The target is an NTF2-related export protein from Neoptera.

Target sequence: MPLNPHYEPMGQEFVKQYYVIFDNPATRALTATFFSHNDSFMTFEGEQVLGYYKIFEKVKSLPFQKVNRTLTNVDCQPTGDGGILMSVLGRLQCDDDPSLSFSQIFVLKPDTSPNAYYLSHDIFRLNIHDTE

Starting nanobody, numbered sequentially along the chain: QWQLVESGGGLVQAGGSLRLSCTASGFTSWIDFMGWYRQTAGNEREWVALILENGMTFYADSVKGRFTISRDNAKNTVYLQMNSLKPEDTAVYYCTAFVGDLDGDVTRYWGQGTPVTVSS

Co-folded model of the target and the binder:
Amino acid sequence: MPLNPHYEPMGQEFVKQYYVIFDNPATRALTATFFSHNDSFMTFEGEQVLGYYKIFEKVKSLPFQKVNRTLTNVDCQPTGDGGILMSVLGRLQCDDDPSLSFSQIFVLKPDTSPNAYYLSHDIFRLNIHDTE
Amino acid sequence: QWQLVESGGGLVQAGGSLRLSCTASGFTSWIDFMGWYRQTAGNEREWVALILENGMTFYADSVKGRFTISRDNAKNTVYLQMNSLKPEDTAVYYCTAFVGDLDGDVTRYWGQGTPVTVSS
Repeated sequence: MPLNPHYEPMGQEFVKQYYVIFDNPATRALTATFFSHNDSFMTFEGEQVLGYYKIFEKVKSLPFQKVNRTLTNVDCQPTGDGGILMSVLGRLQCDDDPSLSFSQIFVLKPDTSPNAYYLSHDIFRLNIHDTE
Repeated sequence: QWQLVESGGGLVQAGGSLRLSCTASGFTSWIDFMGWYRQTAGNEREWVALILENGMTFYADSVKGRFTISRDNAKNTVYLQMNSLKPEDTAVYYCTAFVGDLDGDVTRYWGQGTPVTVSS
């Protein structure tokens, strides 16, 4: 597959739309629609979740409501299969909790139709480090 | 007054094709993306396809390769081309739109639905 020449604007726009949906509790669970039923892998703070149905239940079960988010940087790269890798660094505040730094990796893979994609990978981590 | 108007549903033989359309009008804010869900009797609405404002598309595994979502931004219209239809595709198909506001919130809107019946 040739590299996607539009990886940068597509990756930046996807990350923006993902967080618009995720950060609103009324729409958060809809982020599962970006994943495939069988070929998508989410790791959320170390918990591994496979496929649309389990990802939907995972996201629906999250205990916080409003997320205030600031993106520090979004790096995008084309992948050799025509997909887009996105690396996100930023801060988030869930409800009234302290603001925390986070990292998130997304991979969009091309699907069977032109301009069709699915999230094949999603890795989310709060950037919490051991003090000793 | 906002509207989401679906059309194109009907009765078709298995293996046949239908094209659904949904026109959005009267929204005062930006439409972030549009899509299609479907519902069979006694079940929750099931995601089928989404299209983002930039043209990226996402499909449920059950329809990949058979259904194609597309968008005419000039008409605020989304289409669902349904090919190789199976009896399992029998459902009421709902158009949905996700509309952002100036505060960064997103609201989901639904159409009234258009029935599709696929006979064996």

All structures and outcomes here are computed predictions, and measurements could tell a different story.

Problem: Does predicted binding survive p.Met56Tyr intact?

Solution: No, it weakens sharply. In the starting binder, CDR2 residue Met56 rests against target Met10 and Tyr117. The variant has no reliably modelled complex, so a poor fit for the rigid, bulkier ring is only an inference. Met56 stays.

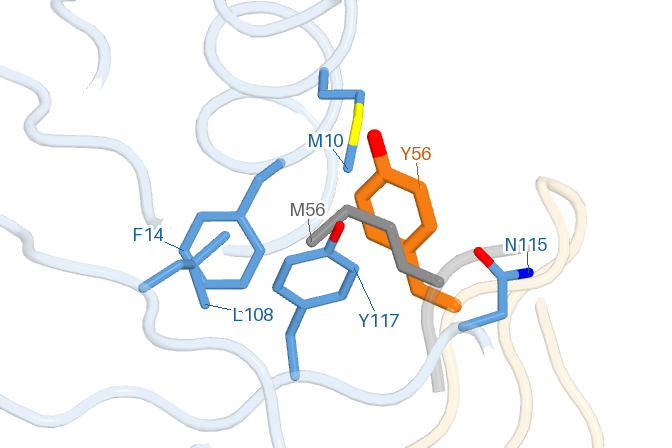
The p.Met56Tyr swap, with the old side chain gray, the new one orange, and target residues including Met10 and Tyr117 blue. The close-ups each come from a single predicted structure, whose polar contacts are dashed; the text follows the consensus of the predictions, so the two can differ.

Problem: In brief, what is the expected effect of p.Asn54Leu on binding?

Solution: It is expected to enhance binding. In CDR2, Asn54 lies against Glu13 of a target helix. Leucine keeps that contact, reaches target Pro9 and adds a backbone hydrogen bond to Glu13. Binder Leu52 and Glu53 also engage Glu13, although Gly55 loses its hydrogen bond to target Asn115. A nonpolar side chain probably suits the proline ring. This variant becomes the parent sequence, on which further swaps are made.

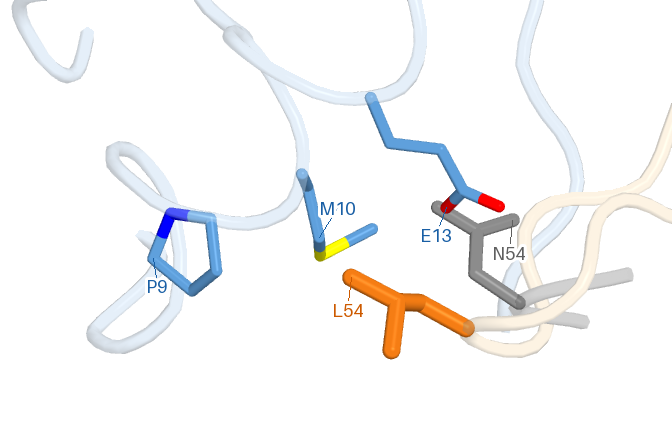
The p.Asn54Leu swap beside target Pro9, Met10 and Glu13.

Problem: Would p.Asp32Ile, p.Phe33Ser and p.Leu52Asn together leave the nanobody binding any differently from the parent sequence?

Solution: Yes, it is predicted to bind far more weakly. In the parent, CDR1 residues Asp32 and Phe33 touch target Gln17, Phe33 also covers Ile21, and Leu52 in CDR2 meets target Glu13. The variant cannot be placed with confidence. Losing nonpolar surface may matter, but no single swap can be blamed, and none is kept.

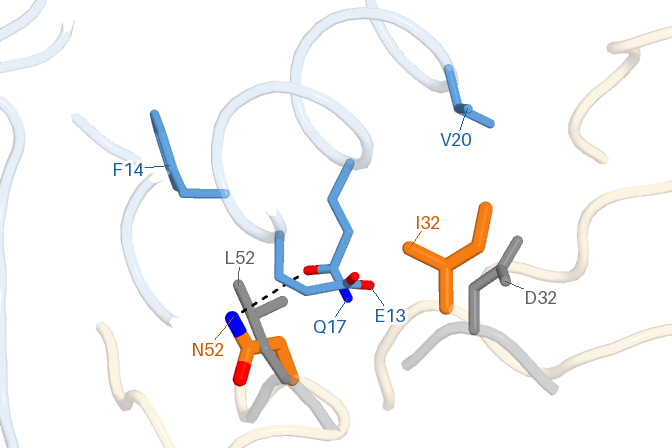
The p.Leu52Asn and p.Asp32Ile swaps near target Glu13, Phe14, Gln17 and Val20.

Problem: Does modelled binding come through p.Glu53Lys intact?

Solution: No, it weakens. Glu53 in CDR2 sits near the like charge of target Glu13, so lysine looks attractive on paper. Both residues make the same backbone hydrogen bond to Glu13, and the contacts do not explain the decline. Glu53 stays.

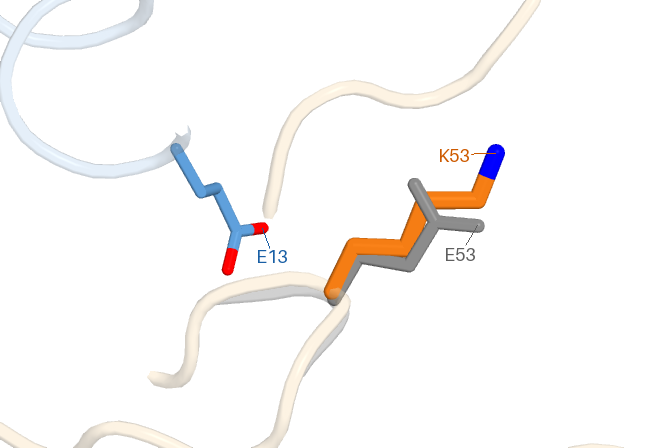
The p.Glu53Lys swap beside target Glu13.

Problem: What effect on binding is expected from p.Asp32Asn?

Solution: Essentially none is expected. Asparagine preserves this CDR1 position's packing against target Gln17 and adds a hydrogen bond to it. Such a bond may do little more than replace one with water. The parent sequence is unchanged.

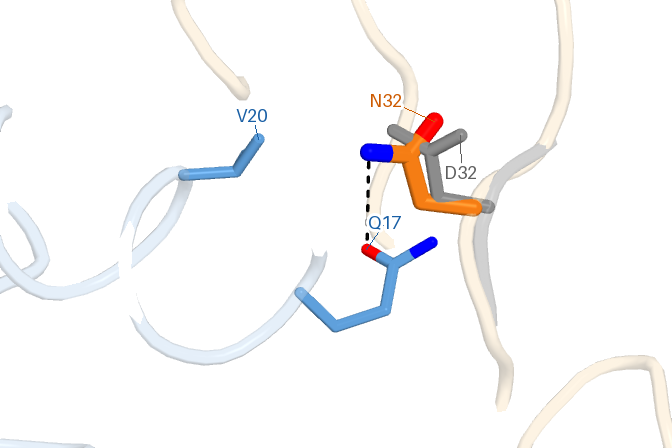
The p.Asp32Asn swap with target Gln17 and Val20.

Problem: Would p.Asp32Met make the nanobody bind any differently from the parent sequence?

Solution: Yes, more weakly, according to the prediction. Methionine still touches target Gln17, adds a backbone hydrogen bond to it and extends to Val20. These extra contacts leave the loss unexplained, and show that touching more of the target need not help. Asp32 stays.

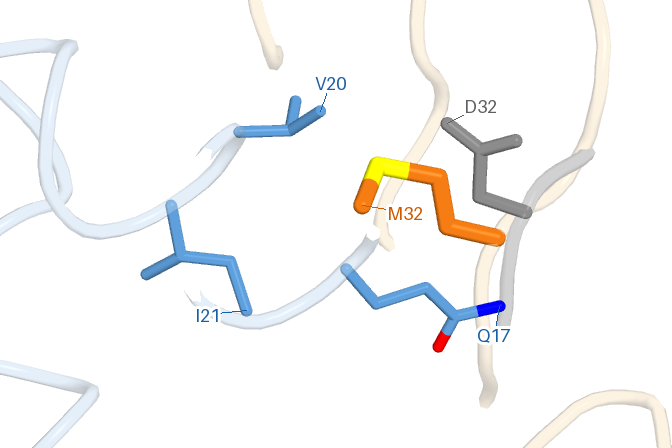
The p.Asp32Met swap with target Gln17, Val20 and Ile21.

Problem: Does predicted binding survive the combination of p.Asp32Ile, p.Leu52His, p.Glu53Ala and p.Phe58Trp?

Solution: No, it falls steeply. In the parent, Asp32 meets target Gln17, while binder Leu52 and Glu53 engage Glu13. Phe58 in CDR2 nestles among target Phe14, Phe34, Leu108, Tyr117 and Tyr118. No dependable arrangement emerges for the variant, so the cause cannot be traced, and all four swaps are dropped.

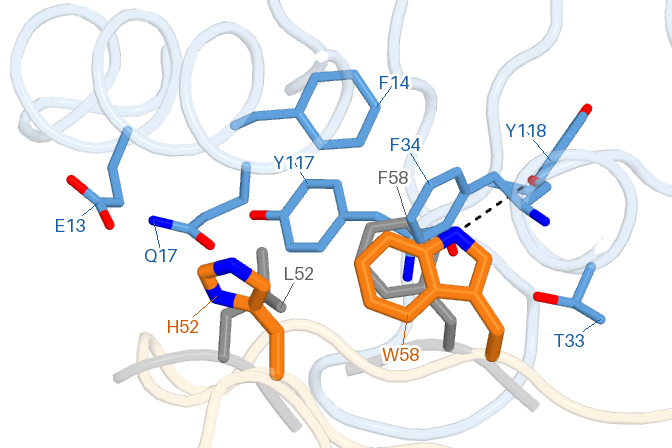
The p.Phe58Trp and p.Leu52His swaps with target residues including Glu13, Phe14, Phe34 and Tyr117.

Problem: What is the expected joint effect of p.Leu50Arg, p.Leu54Val and p.Val106Met?

Solution: They are expected to diminish binding greatly. Leu50 in CDR2 only grazes target Thr33 and Phe34, whereas arginine hydrogen-bonds to Thr33. Binder Val54 touches target Met10 and Glu13 but lacks leucine's Pro9 contact and backbone hydrogen bond. In CDR3, Met106 keeps target Val20 and trades a backbone hydrogen bond to Asn24 for contact with Thr27. Binder Asp32, Leu52 and Glu53 also lose contacts, suggesting a looser fit along the helix. The variant is set aside.

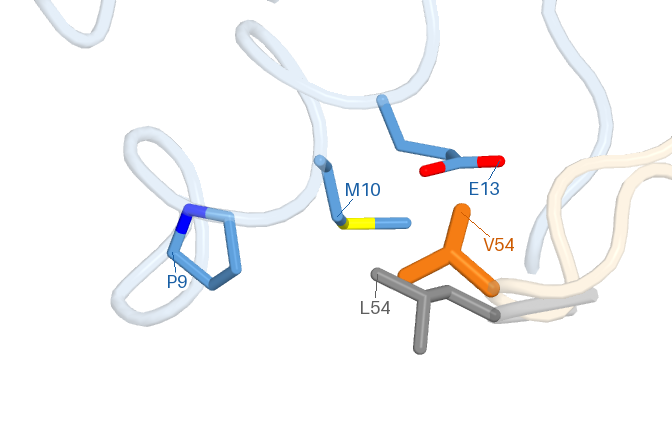
The p.Leu54Val swap beside target Pro9, Met10 and Glu13.

Problem: Would a variant with p.Leu54Pro, p.Gly55Pro and p.Phe58Ser bind any differently from the parent sequence?

Solution: Yes, its computed binding is far weaker. The parent's Leu54 lies on target Pro9 and Glu13, its Gly55 brushes Asn115, and its Phe58 occupies the largely aromatic pocket. The variant's placement is too uncertain to read contacts from. Adjacent prolines could distort CDR2, and serine could leave the pocket empty, but these effects are not separated. None of the swaps carries forward.

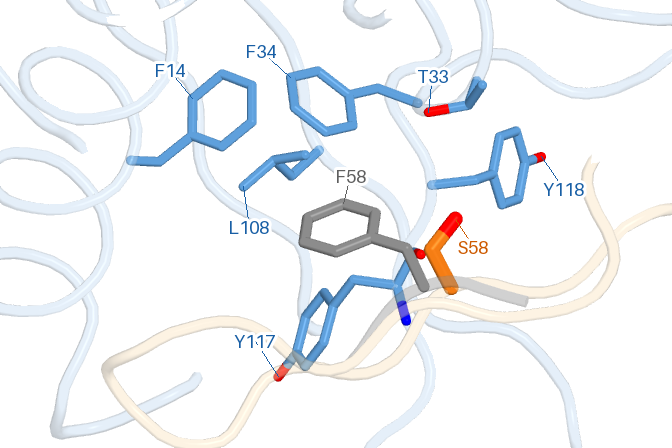
The p.Phe58Ser swap amid target residues including Phe14, Phe34, Leu108 and Tyr117.

Problem: Does predicted binding survive p.Trp30Glu, p.Asp32Asn and p.Phe58Trp intact?

Solution: Yes, and it improves. Binder Trp58 retains phenylalanine's pocket contacts except target Tyr118, and adds hydrogen bonding to the backbone at Phe34 and Tyr117. Binder Asn32 hydrogen-bonds to target Gln17, while CDR1 position 30 has no persistent contact before or after. Elsewhere, binder Leu50 and Leu54 gain packing, and Met56, Asp61 and Lys64 lose some contact.

An indole offers both aromatic surface and a hydrogen-bond donor, which plausibly suits the pocket. Still, p.Phe58Trp is not tested alone, and it also appears in an earlier, much poorer variant. All three swaps enter the parent sequence.

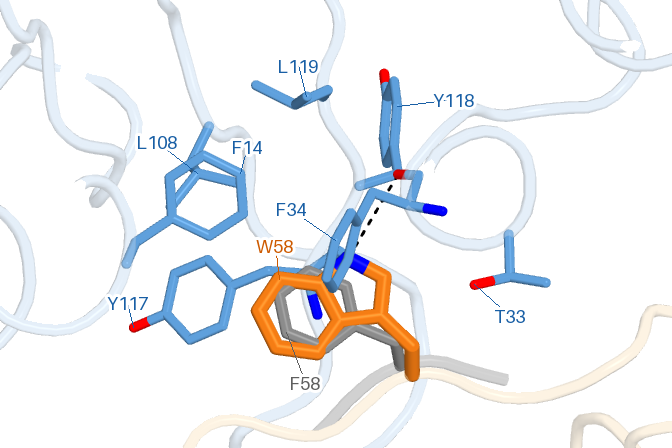
The p.Phe58Trp swap amid target residues including Phe14, Phe34, Leu108 and Tyr117.

Problem: In short, how is p.Leu54Glu expected to affect binding?

Solution: It is expected to diminish binding severely. Glutamate keeps the contacts with target Pro9 and Glu13, including the backbone hydrogen bond, but loses Met10 and brings negative charge close to Glu13. Binder Leu50 also loses its packing against target Phe34. Repulsion and poorer nonpolar contact are likely causes. Leu54 stays.

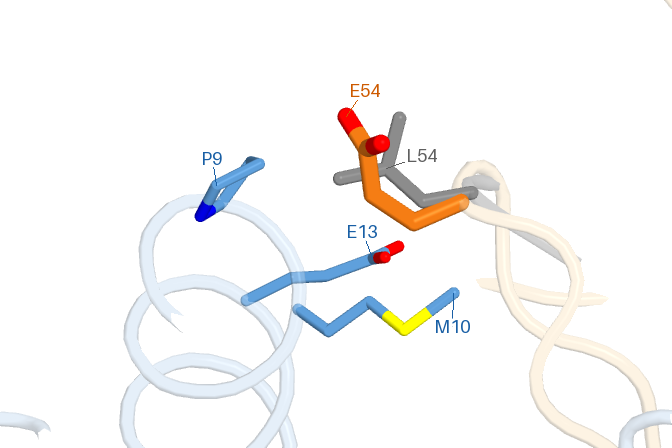
The p.Leu54Glu swap beside target Pro9, Met10 and Glu13.

Problem: Would p.Thr57Asp leave binding any different from that of the parent sequence?

Solution: Yes, it is modelled as weaker. Both residues at this CDR2 position pair backbone to backbone with target Asn115 and Tyr117, and hydrogen-bond to the backbone of Ala116. Threonine's side chain also bonds to the Asn115 backbone, whereas aspartate's merely rests against that residue. The missing hydroxyl donor may account for the loss. Thr57 stays.

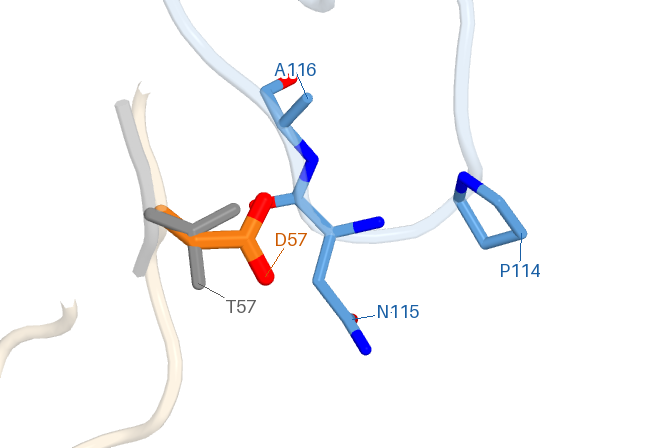
The p.Thr57Asp swap near target Pro114, Asn115 and Ala116.

Problem: Does computed binding remain intact after p.Gly100Thr?

Solution: Yes, it is about the same. Gly100 in CDR3 makes no lasting contact, and threonine only skims target Val20, apparently too lightly to matter. The parent sequence keeps glycine.

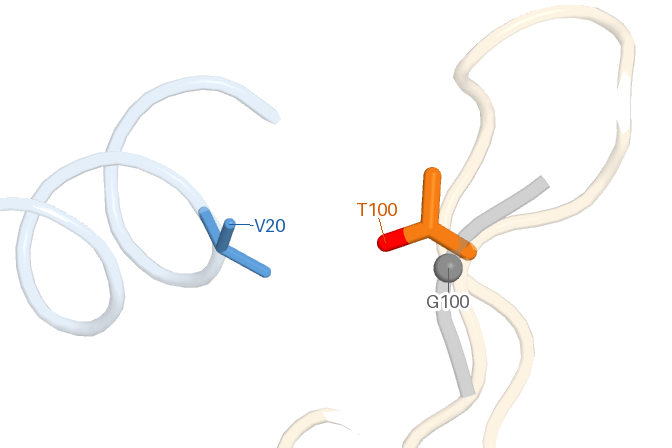
The p.Gly100Thr swap near target Val20.

Problem: What is the expected effect of combining p.Ser29Gly, p.Phe33Val, p.Phe98Ile and p.Gly100Thr?

Solution: The set is expected to enhance binding. In CDR1, Val33 keeps target Ile21 but gives up Gln17. In CDR3, Ile98 also meets Ile21, whereas Phe98 lies against target Leu30. Binder position 29 has no stable contact either way, and Thr100 just brushes target Val20.

Meanwhile, binder Glu30 gains a salt bridge to target Lys16 and a hydrogen bond to Gln17. Binder Asn32 reaches Val20, though Leu54 loses target Met10. Smaller side chains may let CDR1 settle against the helix, but the credit belongs to the whole set, which enters the parent sequence.

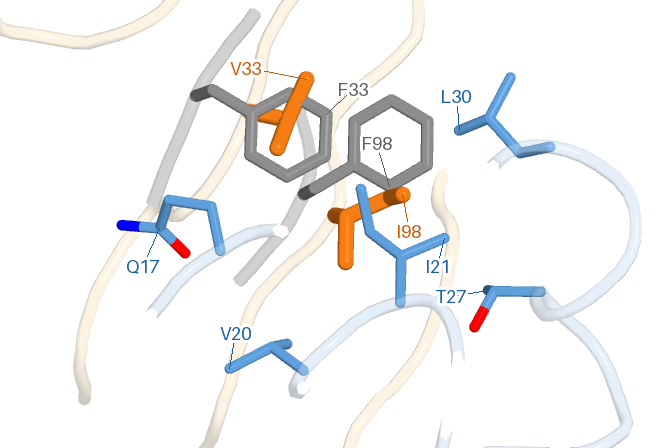
The p.Phe98Ile and p.Phe33Val swaps with target residues including Gln17, Ile21 and Leu30.

Problem: Would p.Ile98Asn make the nanobody bind any differently from the parent sequence?

Solution: Yes, weaker binding is predicted. Isoleucine sits against target Ile21, which polar asparagine hardly reaches. Binder Val33 regains target Gln17, but Glu30 and Asn32 lose their hydrogen bonds to it, and Asn32 leaves target Val20. Nonpolar contact at position 98 seems to support the neighbouring CDR1 contacts. Ile98 stays.

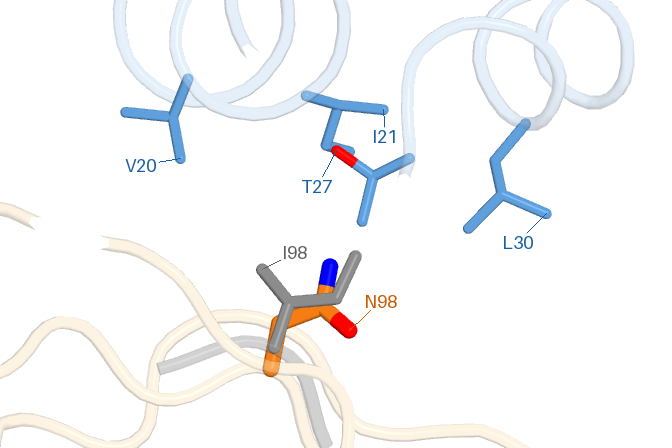
The p.Ile98Asn swap with target Val20, Ile21, Thr27 and Leu30.

The best design overall carries p.Ser29Gly, p.Trp30Glu, p.Asp32Asn, p.Phe33Val, p.Asn54Leu, p.Phe58Trp, p.Phe98Ile and p.Gly100Thr. It is predicted to be far better than the start, with a confidently modelled interface.

Final sequence: QWQLVESGGGLVQAGGSLRLSCTASGFTGEINVMGWYRQTAGNEREWVALILELGMTWYADSVKGRFTISRDNAKNTVYLQMNSLKPEDTAVYYCTAIVTDLDGDVTRYWGQGTPVTVSS

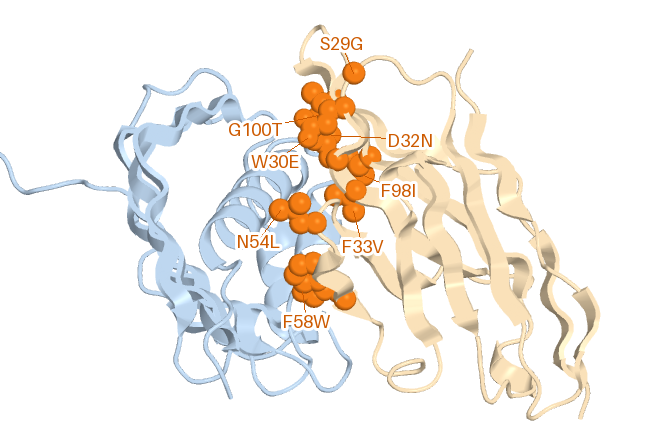
The whole final complex, with the target pale blue, the binder pale orange and side chains that differ from the start as orange spheres.

Against this target, the predictions favor a binder anchored by CDR2. That means a large aromatic residue at 58 in the pocket around target Phe14 and Phe34, flexible methionine at 56, leucine at 54 against target Pro9, and threonine at 57 bonding to the target backbone. As part of combined changes, they also favor compact nonpolar residues at 33 and 98 around target Ile21, with binder Glu30 and Asn32 facing target Lys16 and Gln17. Framework residues Trp47, Asp61 and Lys64 contact target Thr33, His37 and Asp111, respectively, though no variant tests them.

The predictions disfavor tyrosine at binder position 56, acidic residues at 54 and 57, lysine at 53, methionine at 32 and asparagine at 98. An added hydrogen bond or an apparent charge match does not by itself ensure a predicted gain.